Engineer: The target is 50S ribosomal protein L14e from Candidatus Aenigmatarchaeota archaeon: MEVGRICRKIAGREAGKYCVVLKKIDENFVLVTGPKQVTGVKRRKCNITHLQPTEHKIEIKEEASDEEVAKALNEQGILTKLNLKMAPAHSFKNASTKGAS

The starting antibody Fv, numbered sequentially along each chain, is: VH: EVQLQESGPSLVKPSQTLSLTCSVTGDSDTKHPRSWIRKFPGNKLEYMGYIDDDDSTYYHPSLKSRISITRDTSKNQYYLQLNSVTTEDTATYYCARYPPGYWGQGTSVTVSS VL: DIVLTQSPATLSVTPGDSVSLSCRASQSIYIFLHWYQQKSHESPRLLIKYAKDLESGIPSRFSGSGSGTDFTLSINSVETEDFGMYFCQQSADDLHTFGGGTKLEIK

Backbone model:
Amino acid sequence: MEVGRICRKIAGREAGKYCVVLKKIDENFVLVTGPKQVTGVKRRKCNITHLQPTEHKIEIKEEASDEEVAKALNEQGILTKLNLKMAPAHSFKNASTKGAS
Amino acid sequence: EVQLQESGPSLVKPSQTLSLTCSVTGDSDTKHPRSWIRKFPGNKLEYMGYIDDDDSTYYHPSLKSRISITRDTSKNQYYLQLNSVTTEDTATYYCARYPPGYWGQGTSVTVSS
Amino acid sequence: DIVLTQSPATLSVTPGDSVSLSCRASQSIYIFLHWYQQKSHESPRLLIKYAKDLESGIPSRFSGSGSGTDFTLSINSVETEDFGMYFCQQSADDLHTFGGGTKLEIK
């Protein structure tokens, strides 16, 4: 599981959401982020057995910031390929999305 | 250096099909979506749609019934077809590549009898 | 559709003035907002990407700010070459909509 690999979470409250591998911590754990503002997955340590890698990868530096990851996901075409939707950035209402993929 | 160049007719009659070509040079990266954008008289910009590297497409809902975007990767080209044009389709047409900042020079198309 | 509302529609200034242009989104687009300048008979020129990142080769008198729904393009000490149209564009969804534009013109 390499830096920049796009994974789908398969367990927990974030199950079904996508995230990006930022760093290998040890044999069992990686640091991931969605980031939350993009995919709903918080920046955190994650057990690799809870991740399903995809064929998609972005080019980022190890431990890139959430903003750097967000820019890379958008710039490298991943948001359009995976049909990712924005998570609400603040207010619990007035969010709406239109368009087709 | 990435360069995009539009080509095609500058005048099209109503009810005909507008066909444009975008030729891409200096860009071996085919993974980013390729898009068409037009600017109407009065400086209004409209994002028309894109084609992805798996040939899947997205079209502006108002154009969906008459637009087609296709590509030929062996020629580094992608194409716009807009069927059944009217005078309201008179615009400058741009090809563009996401991420932002990659635009062709634009080609002016007039739809007139 | 994500609607981008630009204001004012026209801004008349004298060279040397400092100005701010507004772009508001109908829903949160996080940082996925880009600013373009377009002069007559030219392609749009990217100024700012991702709300605040100055594009290479763009003068430092241009700056961007905002996140979520409210975004601002600022020009410190407008120069004569800065007159023209300014557009915002969002890339948060598949339909990369544009704002209606702000015309920056000489007073």
């Amino acid at each position: 599981m390499e830096v920049g690999r796009i994974c789908r979470k398969i367990a927990g409250r974030e199950a079904g959401k996508y995230c990006v591998v930022l760093k290998k911590i040890d044999e069992n754990f990686v640091l991931v982020t969605g980031p939350k503002q993009v995919t709903g997955v918080k920046r955190r340590k994650c057990n690799i057995t809870h991740l399903q890698p995809t064929e998609h990868k972005i080019e980022i530096k190890e431990e890139a910031s959430d903003e750097e990851v967000a820019k890379a996901l958008n710039e490298q075409g991943i948001l359009t390929k995976l049909n990712l939707k924005m998570a609400p950035a603040h207010s619990f209402k007035n969010a709406s999305t239109k368009g087709a993929s | 250096e990435v360069q995009l160049q539009e080509s095609g007719p500058s005048l099209v009659k109503p009810s005909q099909t507008l066909s444009l070509t975008c030729s891409v040079t200096g860009d071996s990266d085919t993974k980013h979506p390729r898009s068409w954008i037009r600017k109407f008289p009065g400086n209004k910009l409209e994002y028309m749609g894109y084609i992805d590297d798996d040939d899947s497409t997205y079209y502006h809902p108002s154009l969906k019934s008459r637009i087609s975007i296709t590509r030929d990767t062996s020629k580094n080209q992608y194409y716009l077809q807009l069927n059944s044009v009217t005078t309201e389709d008179t615009a400058t047409y741009y090809c563009a590549r996401y991420p932002p900042g990659y635009w062709g020079q634009g080609t002016s198309v007039t739809v007139s009898s | 559709d994500i609607v981008l509302t630009q204001s004012p529609a026209t801004l008349s200034v004298t060279p040397g003035d400092s100005v701010s242009l507004s772009c508001r989104a109908s829903q949160s687009i996080y940082i996925f907002l880009h600013w373009y300048q377009q002069k007559s008979h030219e392609s749009p020129r990217l100024l700012i990407k991702y709300a605040k990142d100055l594009e290479s080769g763009i003068p430092s008198r241009f700056s961007g700010s905002g996140s979520g729904t409210d975004f601002t393009l600022s020009i410190n000490s407008v120069e004569t070459e800065d007159f023209g149209m300014y557009f915002c564009q969002q890339s948060a969804d598949d339909l990369h909509t544009f704002g209606g534009g702000t015309k920056l013109e000489i007073k």

Analyst: All structures and outcomes here are computed predictions, and real binding may differ.

Engineer: What does light F32Y do? In CDR-L1, F32 nestles against target V38, A70, N74, L79 and M86.

Analyst: It ranks far worse, so the starting design remains our template. The mutant has no reliable predicted pose. Tyrosine adds only a hydroxyl, which this largely nonpolar patch may have trouble accommodating.

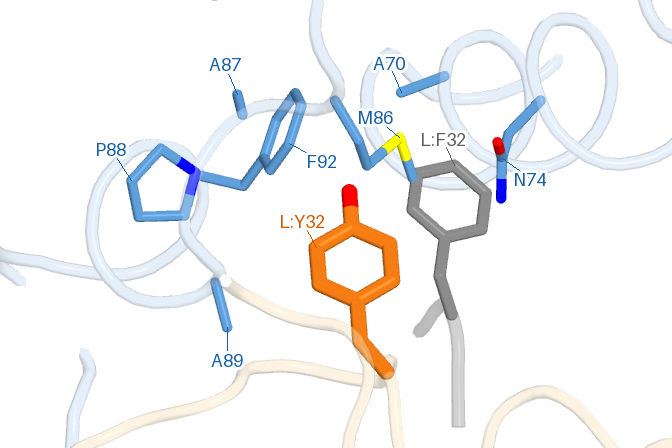
Light F32Y near target A70, N74 and M86, with the old side chain gray, the new one orange and target residues blue. The close-ups each come from a single predicted structure, whose polar contacts are dashed; only those that persist from model to model count as bonds in the text.

Engineer: And heavy K31N/light D53E? Heavy K31 in CDR-H1 hydrogen-bonds through its backbone to target K81, while light D53 in CDR-L2 forms a salt bridge with target K71.

Analyst: The pair comes out far behind in the prediction and is dropped. The complex is too uncertain for contacts to explain why. Glutamate keeps the charge and asparagine keeps the backbone, and neither can be blamed separately.

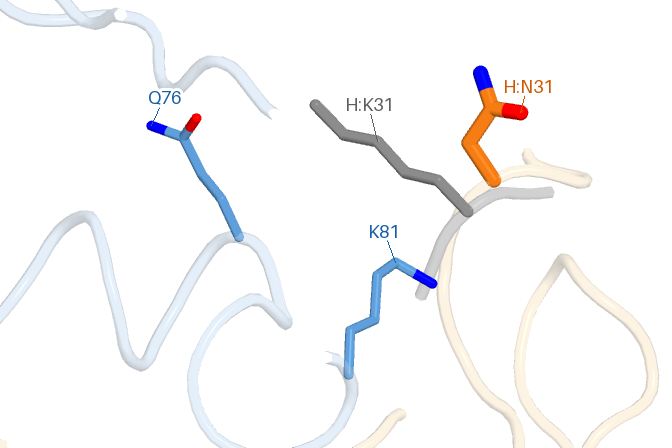
Heavy K31N, laid onto the template's pose, near target Q76 and K81.

Engineer: What about light D94S/L95I in CDR-L3? D94 grazes target T80 and N83, and L95 has no lasting contact.

Analyst: This mutant ranks better and becomes the template. Light S94 rests against target T80, heavy Y50 gains a hydrogen bond to that threonine, and light I95 stays out of steady contact. A small, uncharged side chain may fit better beside T80, though the mutations share the credit.

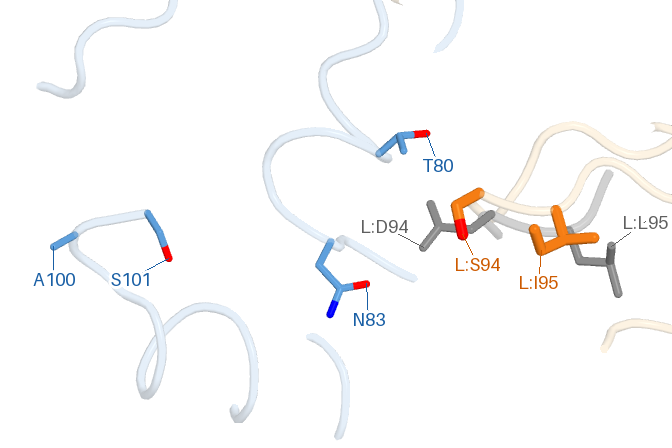
Light D94S/L95I with target T80 and N83.

Engineer: How does light Y30T/S94Q fare? Y30 in CDR-L1 covers target Q37, V38, A70 and M86, and S94 meets target T80.

Analyst: It is expected to hurt badly, so the template stands. No dependable pose emerges. Threonine may be too small to replace the ring, or glutamine may crowd T80.

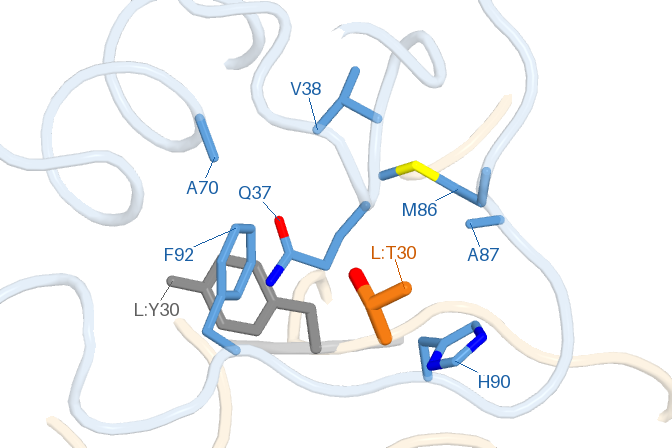
Light Y30T with target Q37, V38, A70 and M86.

Engineer: Suppose we take light F32M, replacing the ring against target V38, A70, N74, L79 and M86?

Analyst: It ranks about level, and the template keeps phenylalanine. Methionine holds on to A70, N74 and M86 but misses V38 and L79. Its long, flexible, nonpolar side chain probably fills enough of the same space.

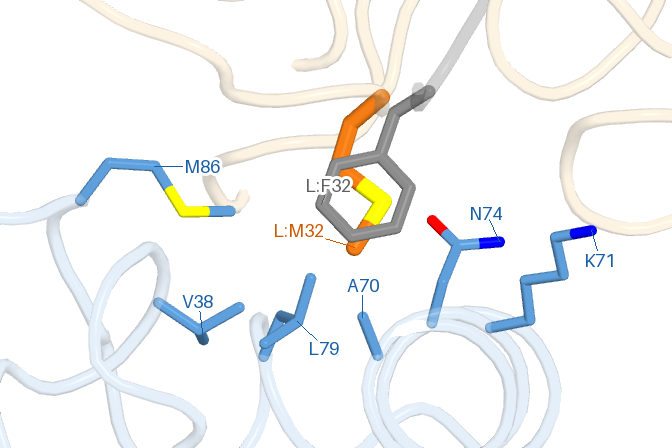
Light F32M among target V38, A70, N74, L79 and M86.

Engineer: What of heavy H32R in CDR-H1? The histidine only brushes target E75.

Analyst: That comes out ahead in the prediction and joins the template. Arginine also makes just marginal contact with E75, so the contacts don't explain the gain. A positive charge near the glutamate is a plausible reason.

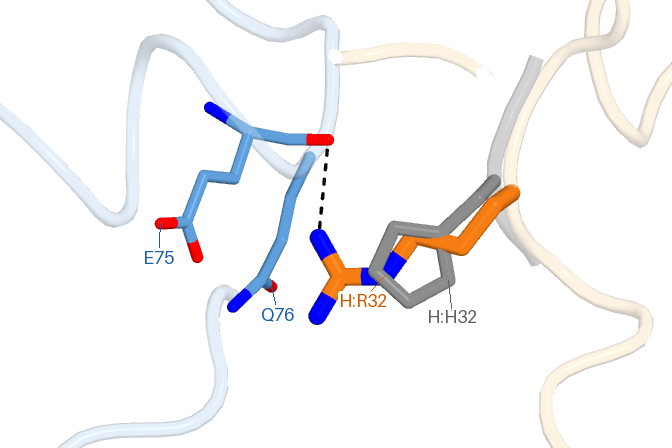
Heavy H32R near target E75 and Q76, with the old binder laid onto the new pose.

Engineer: And heavy D53L/light Y30F? Heavy D53 in CDR-H2 forms a salt bridge with target K81, and light Y30 lies across target Q37, V38, A70 and M86.

Analyst: The ranking hardly moves, and neither is kept. The salt bridge goes, while light F30 retains Q37, V38 and A70. Light F32 loses target M86, and light S91 loses its backbone hydrogen bond to target N74. Gains may offset this: heavy Y58 and Y98 reach target L84 and G77, respectively, and the heavy P99 backbone bonds to N74. The ring at light 30 seems to matter more than its hydroxyl.

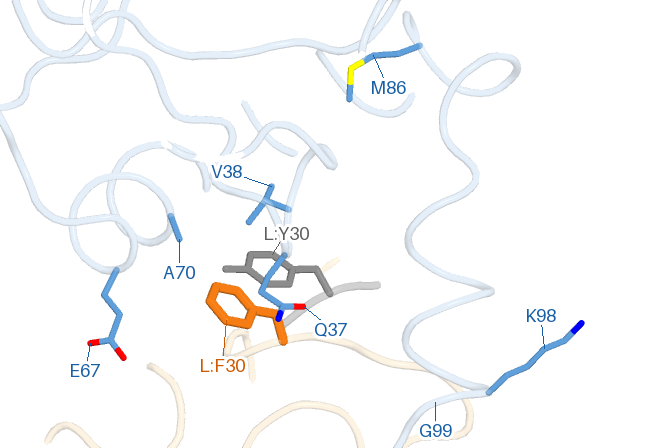
Light Y30F beside target Q37, V38, A70 and M86.

Engineer: What happens with heavy Y50R/D52S in CDR-H2? Y50 hydrogen-bonds to target T80, and D52 skims target G77 and K81.

Analyst: It is expected to make little difference, leaving the template as it is. Arginine also bonds to T80, and serine has no persistent contact. Preserving that bond while giving up only faint contacts may explain the tie.

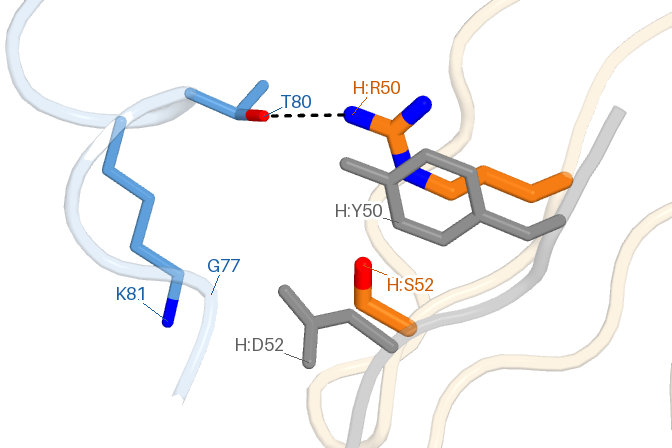
Heavy Y50R/D52S with target G77, T80 and K81.

Engineer: How about light Y30L/Y50V? Y30 touches target Q37, V38, A70 and M86, while Y50 in CDR-L2 lies along target K71, N74 and E75.

Analyst: This one ranks far worse, and both tyrosines stay. The antibody cannot be placed with confidence. Smaller aliphatic side chains probably cover the target's helices less well than broad rings, but either mutation could account for the loss.

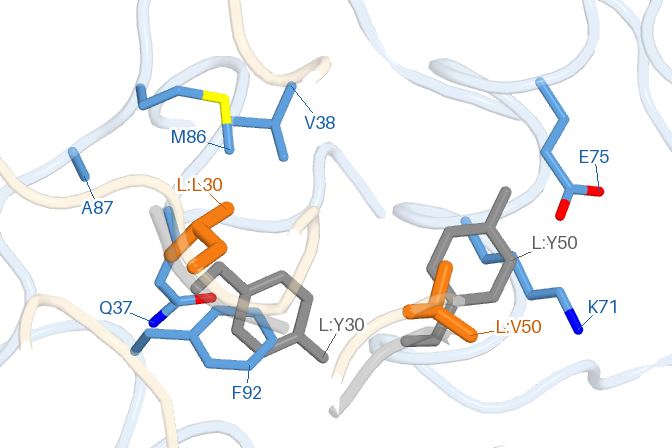
Light Y30L/Y50V with target Q37, V38, K71, E75 and M86.

Engineer: And heavy S56N/Y98D? S56 in CDR-H2 has no regular target partner, and Y98 in CDR-H3 just reaches target N74.

Analyst: The pair is expected to help and is carried forward. Neither new residue contacts the target steadily, but the pose shifts and heavy P99 settles against N74. The benefit may be indirect, through how the antibody sits, and cannot be assigned to one mutation.

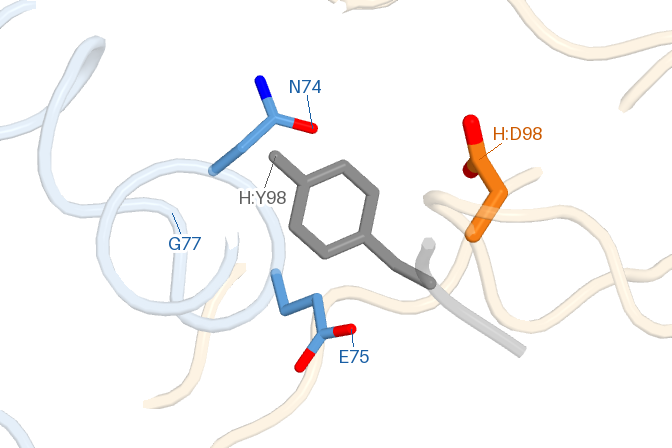
Heavy Y98D near target N74, E75 and G77.

Engineer: What does light F32V do? The phenylalanine still contacts target V38, A70, N74, L79 and M86.

Analyst: It falls far behind in the prediction and is set aside. Valine keeps only N74. In the shifted pose, heavy P99 loses target E75, although light Y50 gains a hydrogen bond there and heavy Y50 leans on target T80. A short, branched side chain probably leaves the nonpolar patch unfilled.

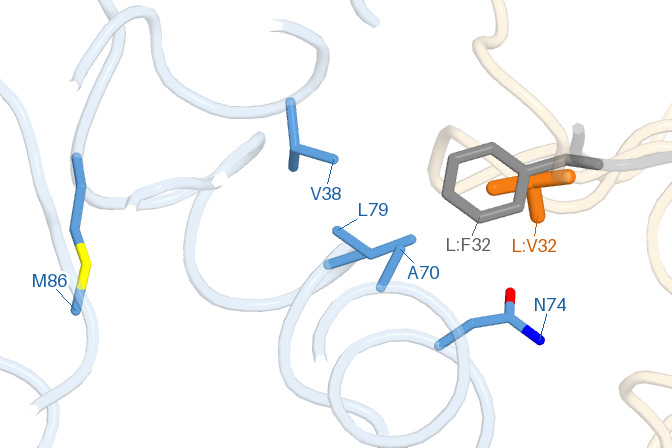
Light F32V with target V38, A70, N74, L79 and M86.

Engineer: Consider heavy Y58G/P99A. Y58 in CDR-H2 sits against target T80, and P99 in CDR-H3 against target N74 and E75.

Analyst: It comes out roughly even, so the template is unchanged. Glycine gives up T80, while the alanine backbone hydrogen-bonds to N74 and the light S91 backbone stops doing so. As the pose moves, heavy P33 meets T80, heavy Y50 trades its hydrogen bond there for packing, and heavy D52 goes from touching target K81 to forming a salt bridge. These exchanges seem to cancel.

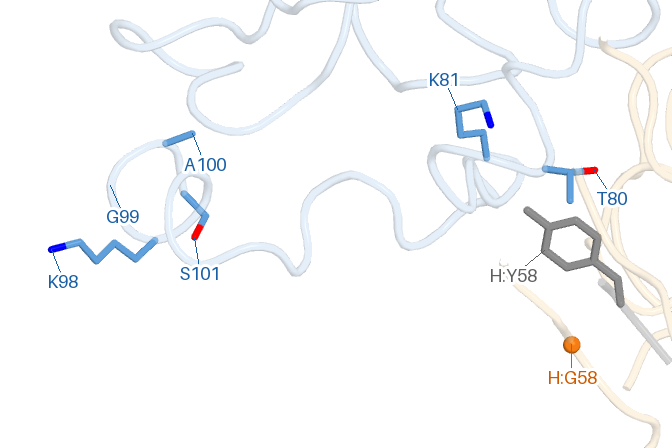
Heavy Y58G near target T80 and K81.

Engineer: And light Y30E, where the tyrosine spans target Q37, V38, A70 and M86?

Analyst: It is expected to hurt greatly, and tyrosine stays. Glutamate reaches Q37 and M86 but loses V38 and A70, and light Y50 no longer lies against target E75. A carboxylate is probably a poor substitute for a ring over those nonpolar side chains.

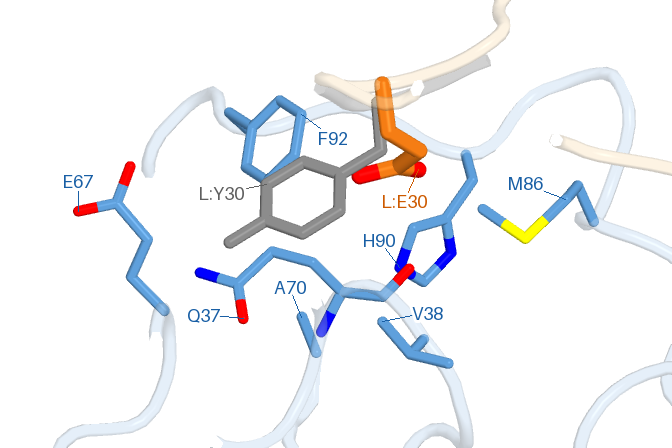
Light Y30E beside target Q37, V38, A70 and M86.

Engineer: What about light F32A/D93Q? F32 occupies the patch of target V38, A70, N74, L79 and M86, while D93 in CDR-L3 grazes target T80.

Analyst: The mutant ranks worse and is not adopted. Alanine retains only M86, and the pose shifts, separating light Y30 from target V38 and heavy Y58 from T80. However, light Q93 meets target K85, light A92 makes a backbone-to-backbone hydrogen bond with M86, and heavy Y50 rests on T80. These gains may partly cushion the loss of the ring.

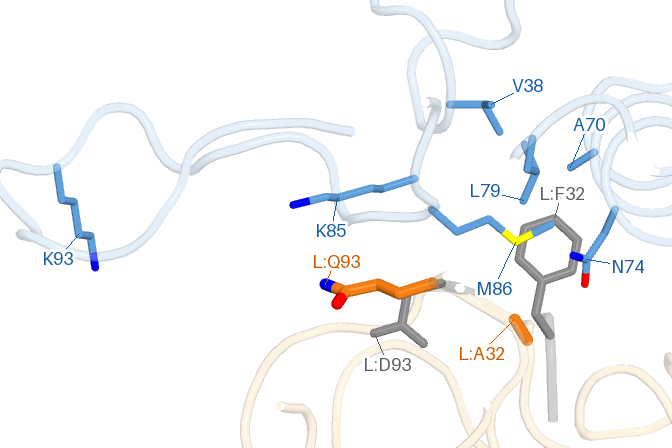
Light F32A/D93Q with target V38, A70, N74, L79, K85 and M86.

Engineer: How does heavy N56S/light S94P do? Heavy N56 lacks a stable contact, and light S94 now only brushes target T80.

Analyst: It comes out behind in the prediction, so the template holds. Light P94 and heavy Y50 press against T80, but the pose changes, heavy P99 loses target E75, and light Y50 loses its hydrogen bond to target N74. Proline may constrain CDR-L3 unfavorably, though the return to heavy S56 could also contribute.

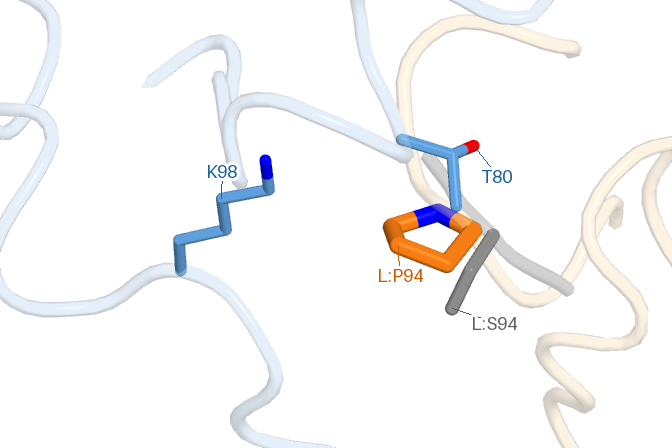
Light S94P near target T80.

Engineer: Which design ranks best overall?

Analyst: The one carrying heavy H32R/S56N/Y98D and light D94S/L95I. It ranks far better than the start and has a confident predicted interface. Its sequence is: VH: EVQLQESGPSLVKPSQTLSLTCSVTGDSDTKRPRSWIRKFPGNKLEYMGYIDDDDNTYYHPSLKSRISITRDTSKNQYYLQLNSVTTEDTATYYCARDPPGYWGQGTSVTVSS VL: DIVLTQSPATLSVTPGDSVSLSCRASQSIYIFLHWYQQKSHESPRLLIKYAKDLESGIPSRFSGSGSGTDFTLSINSVETEDFGMYFCQQSADSIHTFGGGTKLEIK

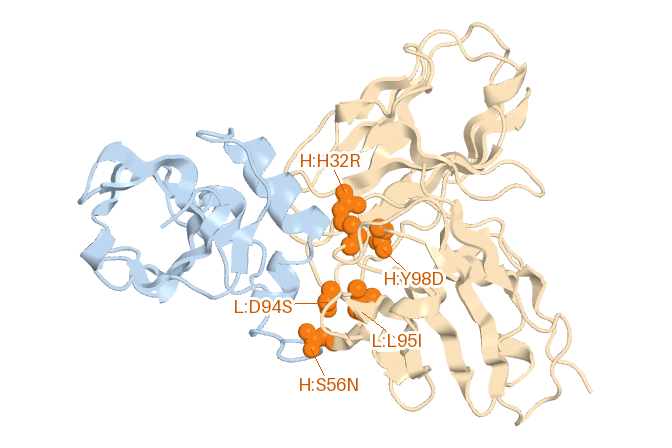
The final complex, with the target pale blue, the binder pale orange and side chains that differ from the start as orange spheres.

Engineer: So what does this target want from a binder?

Analyst: The predictions favor broad, largely nonpolar coverage of target V38, A70, L79 and M86, with an aromatic ring at light 30 and phenylalanine or methionine at light 32. In the best model, light Y50 lies along the target's K71 to E75 stretch and joins light S91 in hydrogen-bonding to target N74.

Complementary charges surround that core: light K52 with target E67, light D53 with target K71, heavy R32 with target E75, and heavy D53 and D54 with target K81, although heavy D53 appears replaceable. Near target T80, the predictions favor a hydrogen-bonding side chain at heavy 50 and a small, neutral serine at light 94. The evidence there, as for heavy N56 and D98, comes from paired mutations.

They argue most directly against tyrosine or valine at light 32 and glutamate at light 30. Paired mutants also suggest avoiding alanine at light 32, smaller nonaromatic residues at light 30 and 50, and glutamine or proline at light 94.